Side-chain variants of a nanobody designed against phosphoglycolate phosphatase

The starting design is a 126-residue nanobody (VHH) that rests all three of its CDR loops on a bacterial phosphoglycolate phosphatase. All structures and binding outcomes described here come from computation, and none has been measured.

Target sequence: MNYKTYLFDFDYTLADSSRGIVKCFRIVLTRHQYLTVTDEAIKRTIGKTLEESFSILTGITDPVQLEAFRQEYRLEADVHMNVNTQLFPDTLSTLKELKKRSARIGIISTKYRFRILSFLEEYQPEDFLNIVVGGEDVKAAKPSPEGVKFALEHLRSTPKETLYIGDSIVDAETARNARVDFAGVLNGMTTADELRAYPHRIIVKNLSDLL

Starting nanobody sequence: EVQLVESGGGLVQAGGSLRLFCAASGFTLSTFLMAWLRQAPGKRREWVADISLRGRTGYADSVKDRFTISRDNAKNTVSLQMNSLKPEDTAIYFCARPGPGYLGRFQRDVEGYDYWGQGTQVTVSS

Folding the sequences together gives this model.
Amino acid sequence: MNYKTYLFDFDYTLADSSRGIVKCFRIVLTRHQYLTVTDEAIKRTIGKTLEESFSILTGITDPVQLEAFRQEYRLEADVHMNVNTQLFPDTLSTLKELKKRSARIGIISTKYRFRILSFLEEYQPEDFLNIVVGGEDVKAAKPSPEGVKFALEHLRSTPKETLYIGDSIVDAETARNARVDFAGVLNGMTTADELRAYPHRIIVKNLSDLL
Amino acid sequence: EVQLVESGGGLVQAGGSLRLFCAASGFTLSTFLMAWLRQAPGKRREWVADISLRGRTGYADSVKDRFTISRDNAKNTVSLQMNSLKPEDTAIYFCARPGPGYLGRFQRDVEGYDYWGQGTQVTVSS
Repeated sequence: MNYKTYLFDFDYTLADSSRGIVKCFRIVLTRHQYLTVTDEAIKRTIGKTLEESFSILTGITDPVQLEAFRQEYRLEADVHMNVNTQLFPDTLSTLKELKKRSARIGIISTKYRFRILSFLEEYQPEDFLNIVVGGEDVKAAKPSPEGVKFALEHLRSTPKETLYIGDSIVDAETARNARVDFAGVLNGMTTADELRAYPHRIIVKNLSDLL
Repeated sequence: EVQLVESGGGLVQAGGSLRLFCAASGFTLSTFLMAWLRQAPGKRREWVADISLRGRTGYADSVKDRFTISRDNAKNTVSLQMNSLKPEDTAIYFCARPGPGYLGRFQRDVEGYDYWGQGTQVTVSS
């Protein structure tokens, strides 16, 4: 692959945060007597907004209730998220190799930027990243192309020279809406068959296969 | 509404010390990287120091070992202790909140900051 700009989702793409995410959802769901939601159902929501995820998992559509659940989740995530997050084995080596090739590298995530940066701090993210666009940085969440467009403007990059990498349908839709090439990575719950239904350049088992 | 208010500036003799404060309101300080910049007469704003969410600090070469940035997340403040001041440290000092493109001191572009304080004047006499 030889793109000038690489934009990555975070959860289930660069890092396995599923243990932390499941724990935070489980605590909030159990507190409110949602006792039959499976870990698999929670994992299938990874990449969506918290409001959308809670709505899927509970059936709640009231924005006031969804906001309250989101706030409870945020408090639990302050304690449980990053200690239960790990980079995938080839994340750093892949990003550093792309940086060595003079590529511009960004993260586009529904996760809060401050949480991503707090997790990445020990890895010195300035050495392999140019920008992190989190949930607090956009008005419209993925699959809106807003976060991608913001990152491209900051990076002075064009859509044609850009590859968007993600693990989920939301990522595939985001890339389509932003008119950038898409690469799927099979790190999460979304199958190759599901991703093949969307425009894509490649679907890979490991991030290093992008090199 | 996001506000950053600097204080603690003034006139000081060369070799003296000052402590600057930045009071943040309208956001949770602990979730942001924070920076101090300065603008000397006739010059562009330049990065002086930053402090990460977890307290990792960085300094411009011109102030290293003389200035210390710190944060008090409970009081929502950032501080800059300035020791061994020199006439070339004379400037307006600004507290700033970096945006998404600011990942460390190597990204010292002034366009990388979303919010600025009004600044506080530091004047170092010879």

Numbering is sequential along each chain, not by an antibody scheme. Binder T31 (CDR1) and L53 (CDR2) lie against F114 on a target helix. Further along that helix, binder S52 and the R54 backbone hydrogen-bond to target E121, and R54 also bonds to the backbone of target S118. In CDR3, P100 nestles among target R113, I131, D137 and F150 and makes a main-chain hydrogen bond with the strand residue V132. Binder L103 covers target E126 and the stretch from L129 to V132.

Each mutant is made from, and compared with, the best design so far, called the template. All changes are in the binder.

R56L+P100E scores below the template. In CDR2, L56 settles against target E121, which the arginine only grazed. In CDR3, E100 gives up the proline's packing and its bond to target V132, and the nanobody shifts so that G101 makes that bond instead. A carboxylate may be unwelcome beside target D137 and F150, although the two changes cannot be separated.

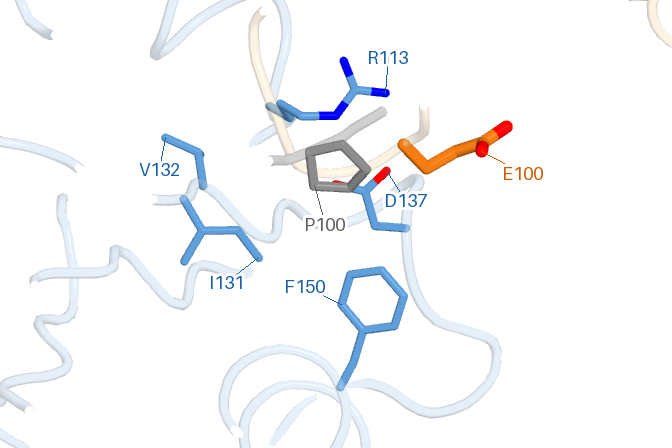
P100E beside target R113, I131, V132, D137 and F150, with the old side chain in gray, the new one in orange and target residues in blue. In every panel, a dashed line is a polar contact in that particular model; a bond that most other predictions lack is treated as absent in the text.

With G99Y+G101L, both in CDR3, predicted binding is essentially unchanged, and the template stays. Y99 only brushes target H154, while L101 reaches target I131 and F150. Binder P100 loses those same two partners and its bond to target V132, so the leucine appears to replace existing contact rather than add to it.

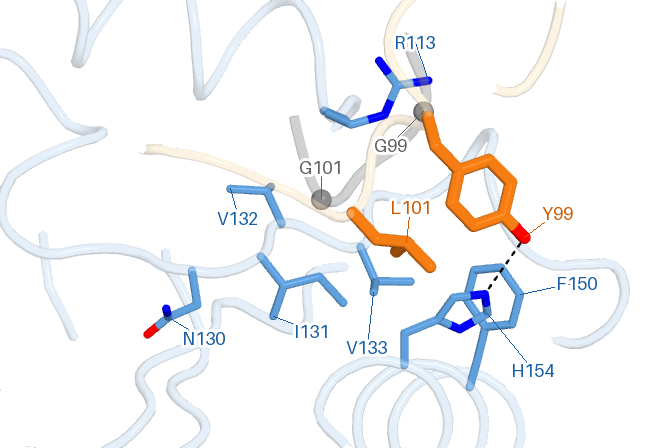
G99Y and G101L near target R113, I131, F150 and H154.

L53Y+G104L scores about level with the template and is not kept. Y53 holds on to target F114 and extends to L117, whereas L104 in CDR3 finds no lasting partner. Binder L103 also gains target L117, but P100 lets go of target R113, I131 and V132. Gains on the helix may be offset by these losses.

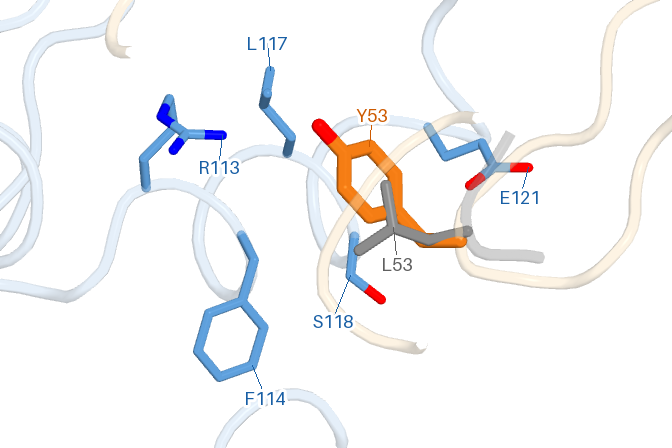
L53Y with target F114, L117, S118 and E121.

L53R+P100Q is strongly disfavored by the calculation. No reliable placement emerges, so the new contacts are unknown. The original leucine lies on target F114 and the proline on I131 and F150, and putting charged or polar groups at both sites plausibly removes nonpolar support from two loops at once.

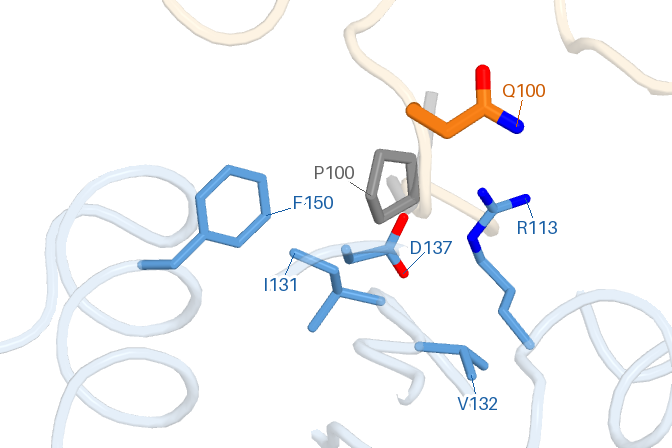
P100Q among target R113, I131, V132, D137 and F150.

F32Y+L53F leaves predicted binding about the same and is not carried forward. Position 32 in CDR1 stays peripheral, exchanging a faint contact with target R113 for one with E136. F53 leaves target F114 for L117, S118 and E121, and its backbone bonds to E121. The helix seems able to accommodate an aromatic ring here, with no evident net gain.

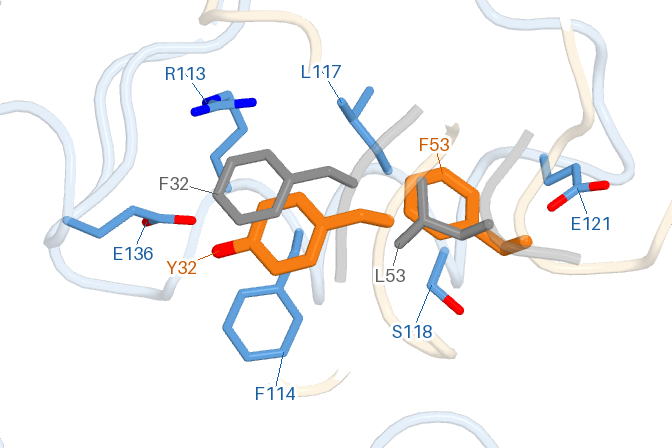
L53F and F32Y with target R113, F114, L117, E121 and E136.

Predicted binding is reduced for G99P+G101R, and the complex cannot be modelled with confidence. Both glycines touch the target only lightly in the template, but they flank binder P100. A second proline and a long cationic side chain could restrict or crowd this part of CDR3.

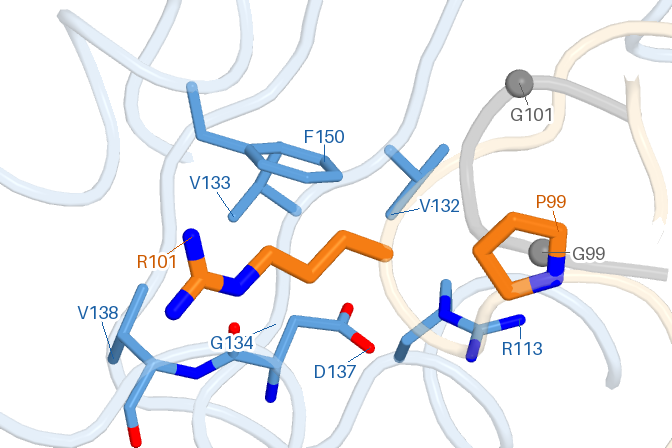
G99P and G101R, laid onto the template's pose, near target R113, V132, D137 and F150.

F32L+L103I is predicted to impair binding and gives no dependable pose. Binder F32 hardly meets target R113, whereas L103 lies broadly across a target loop and strand. Both replacements remain hydrophobic, and the contacts do not reveal which is responsible.

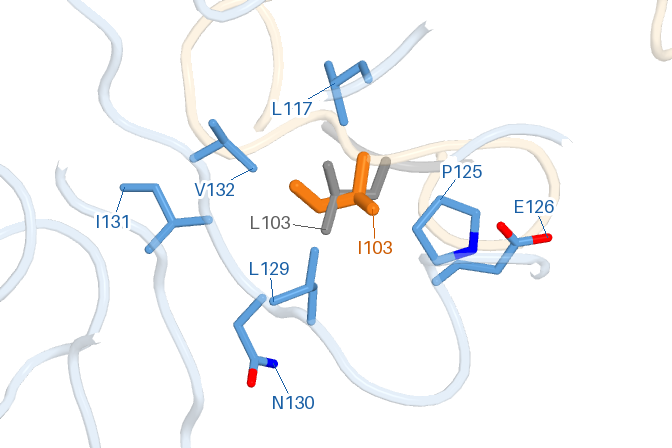
L103I beside target P125, E126, L129, N130 and I131.

The calculation disfavors G55R+L103K, again leaving the binder's position uncertain. G55 in CDR2 has no regular target contact to lose, though glycine may matter to the loop's shape. Lysine at 103 would bring a charge to the site where leucine covers target L129, I131 and V132, probably a poor match for those nonpolar residues.

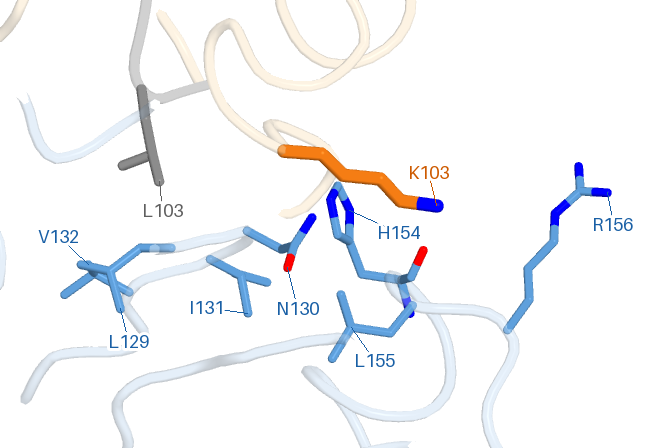
L103K, superposed on the template's pose, with target L129, I131, V132 and H154.

G99S+L103I scores above the template and takes its place. S99 makes no persistent target contact. I103 keeps target E126, L129, N130 and I131 and trades V132 for P125. Binder P100 releases target I131, and the main-chain bond to V132 now comes from G101. Since L103I also appears in a lower-scoring mutant, an effect of serine on loop conformation is possible, but neither change is isolated.

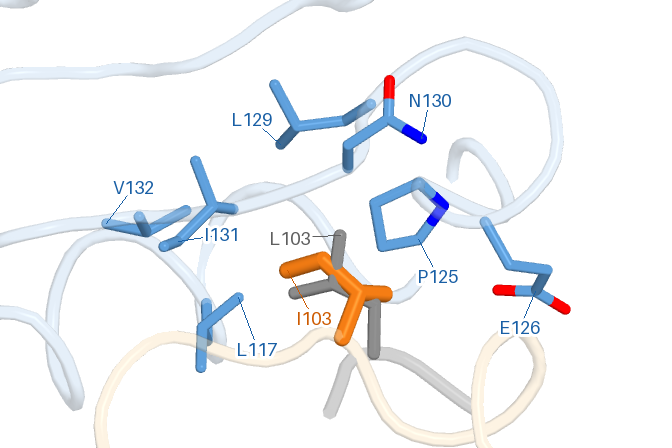
L103I with target P125, E126 and L129 through V132.

On this new template, L53V+R56N greatly reduces predicted binding. The shorter V53 no longer reaches target F114. N56 hydrogen-bonds to target E121 but forfeits the salt bridge that R56 makes with target E126 in this template, and the binder's R54 backbone loses its bond to E121. Shortening both side chains appears to loosen CDR2's hold.

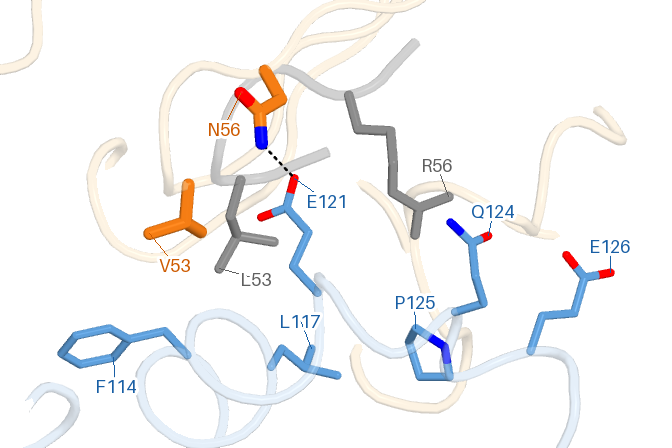
L53V and R56N facing target F114, L117, E121 and E126.

L53D+Y102F scores far below the template, with no trustworthy model of the complex. In CDR3, phenylalanine removes only the hydroxyl from a residue that rests on target H154. Aspartate at 53 replaces the nonpolar partner of target F114 with a short, charged group, making it the likelier cause on chemical grounds.

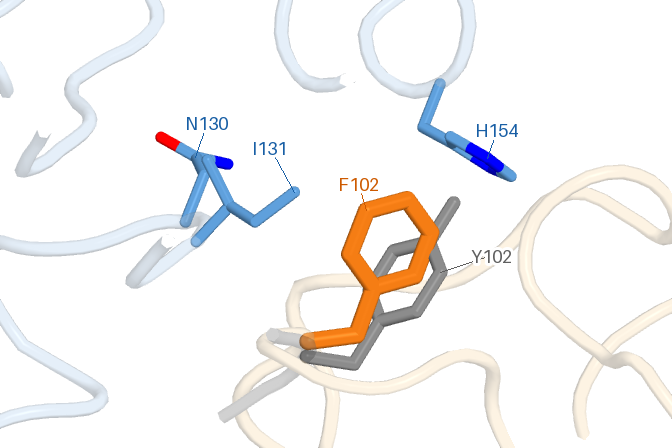
Y102F next to target N130, I131 and H154.

L53Y+G101A is disfavored by the calculation. Y53 still meets target F114, while A101 leans on target H154 and the V132 bond passes back to binder P100. The nanobody moves, and although R56 gains a salt bridge to target E121, S52 and R54 lose their hydrogen bonds to target E121 and S118, respectively. That disturbance of CDR2 may outweigh the gains.

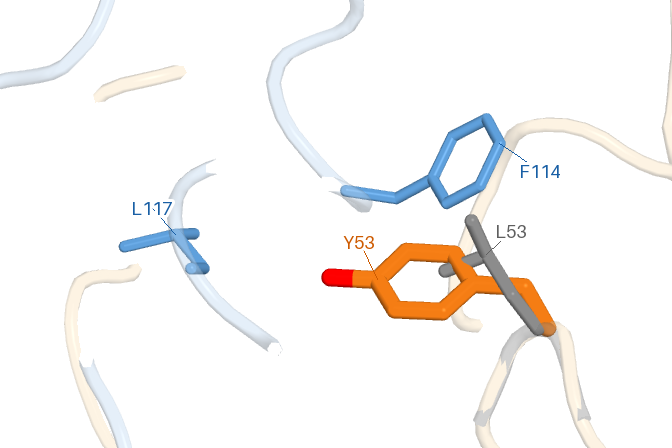
L53Y with target F114 and L117, the template binder laid onto the mutant's pose.

For L53I+G101L, predicted binding is reduced. I53 retains target F114. L101 lies against target I131, F150 and H154 but lacks the glycine's main-chain bond to V132. Meanwhile binder R54 gains a salt bridge to target E122, and R56 loses its own to E126. The added hydrophobic contact apparently does not repay the lost polar links.

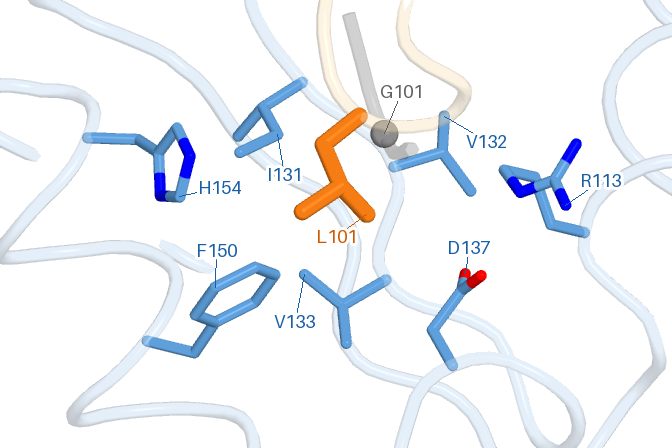
G101L among target I131, V132, F150 and H154.

I103L+F106P, both in CDR3, is neither favored nor disfavored by the calculation, so the template stands. The restored leucine gives up target P125 and I131, reaches L117 and forms a main-chain bond with N130. P106 loses the phenylalanine's contact with target E126. The two effects may cancel, or both may be small.

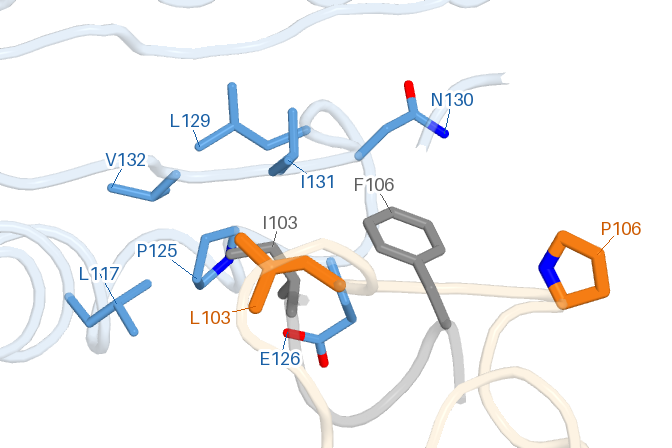
I103L and F106P near target L117, E126, L129 and N130.

T31I+L53D is predicted to impair binding severely, and no pose can be assigned reliably. Both binder residues that lie on target F114 are altered, including T31, whose backbone also bonds to target R113 in this template. A second large drop with L53D, now in different company, strengthens the suspicion that a carboxylate does not suit this site.

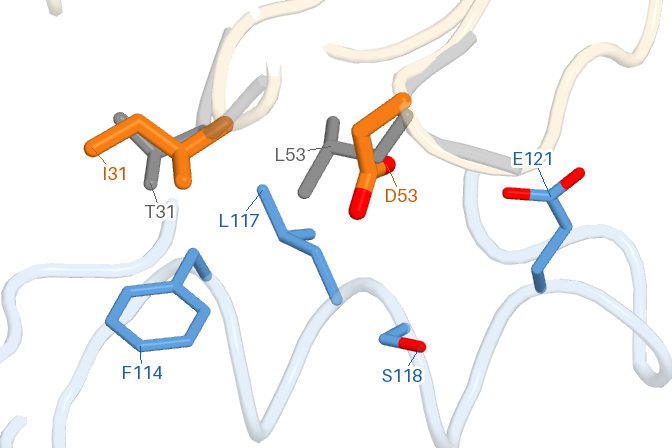
T31I and L53D, overlaid on the template's pose, with target F114, L117, S118 and E121.

L53R+R54I scores far below the template and yields no convincing arrangement of the two proteins. The pair reverses the order of nonpolar and charged side chains in CDR2. Arginine replaces the leucine on target F114, and isoleucine has no side-chain donor for the backbone of target S118, so both positions are probably mismatched.

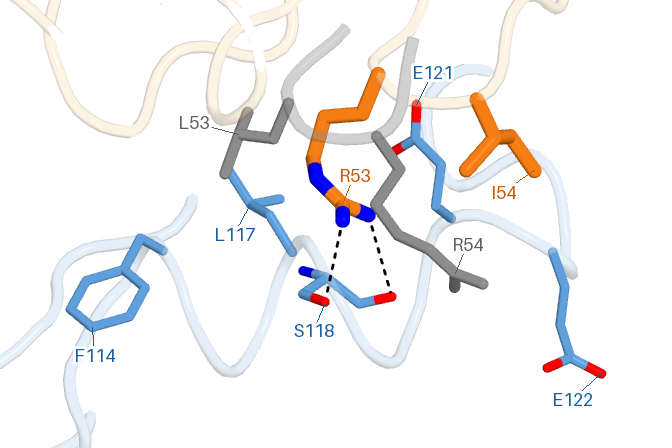
L53R and R54I along target F114, S118, E121 and E122.

With T31E+I103L, predicted binding is improved, and this mutant becomes the template. E31 stays against target F114 and forms a salt bridge with R74, in place of the threonine's backbone bond to R113. L103 covers target L129 through V132, and binder R56 adds a salt bridge to target E121 and contact with Q124. Because I103L brings no gain alongside F106P, the new charge pair at 31 is an attractive explanation, though T31E is never tested alone.

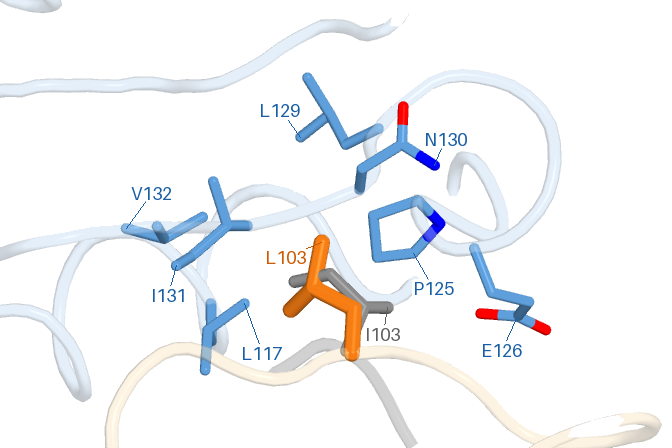
I103L against target L129, N130, I131 and V132.

L53Y+G101K scores below that template. Y53 slides from target F114 to L117 and S118, while K101, like the glycine, only skims target N130 and I131. Binder R54 gains a salt bridge to target E122 but loses its packing on S118, and R56 parts from target Q124 and E126. The larger ring may be displacing its CDR2 neighbors, with little return from the lysine.

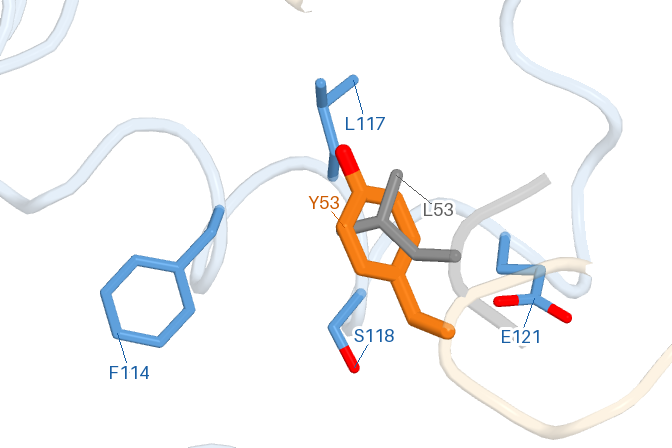
L53Y beside target F114, L117, S118 and E121.

The best design overall carries T31E+G99S, with position 103 back at its original leucine. It scores far above the starting design, and its interface is predicted with moderate confidence.

Final nanobody sequence: EVQLVESGGGLVQAGGSLRLFCAASGFTLSEFLMAWLRQAPGKRREWVADISLRGRTGYADSVKDRFTISRDNAKNTVSLQMNSLKPEDTAIYFCARPSPGYLGRFQRDVEGYDYWGQGTQVTVSS

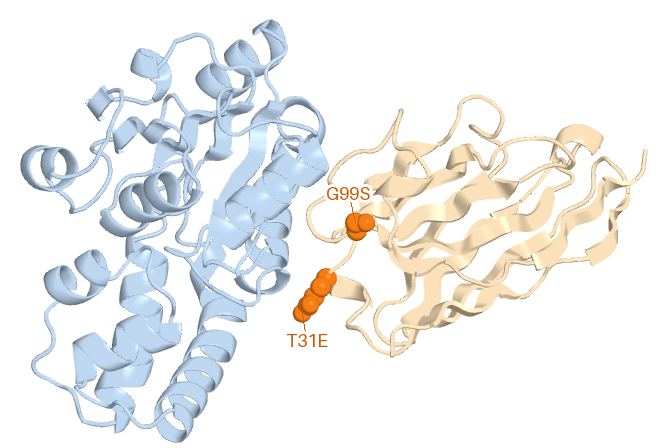
The whole final complex, with the target in pale blue, the binder in pale orange and the side chains that differ from the start as orange spheres.

Against this target, the predictions favor two nonpolar anchors bordered by complementary polar groups. One is binder L53 on target F114. Aromatic residues at 53 at best break even, the mutants with valine or isoleucine score lower, and every mutant with a charge there scores far lower. The other is an aliphatic residue at 103, leucine or in some settings isoleucine, on the target loop and strand around L129 to I131.

Around these anchors, the favored design pairs binder E31 with target R74, uses S52 and R54 to hydrogen-bond to target E121 and S118, and rests Y102 on target H154. Arginines meet the target's acidic patch, with binder R56 bridging to E121 and E126 and binder R105 to E126. In CDR3, the predictions favor a compact S99, P100, G101 segment, and no mutant that replaces the proline or enlarges 101 scores higher. Because changes come in pairs, these assignments remain inferences, but the calculations argue against charge at 53 or 103, polar replacements for P100, added bulk at 101, and loss of the CDR2 arginines.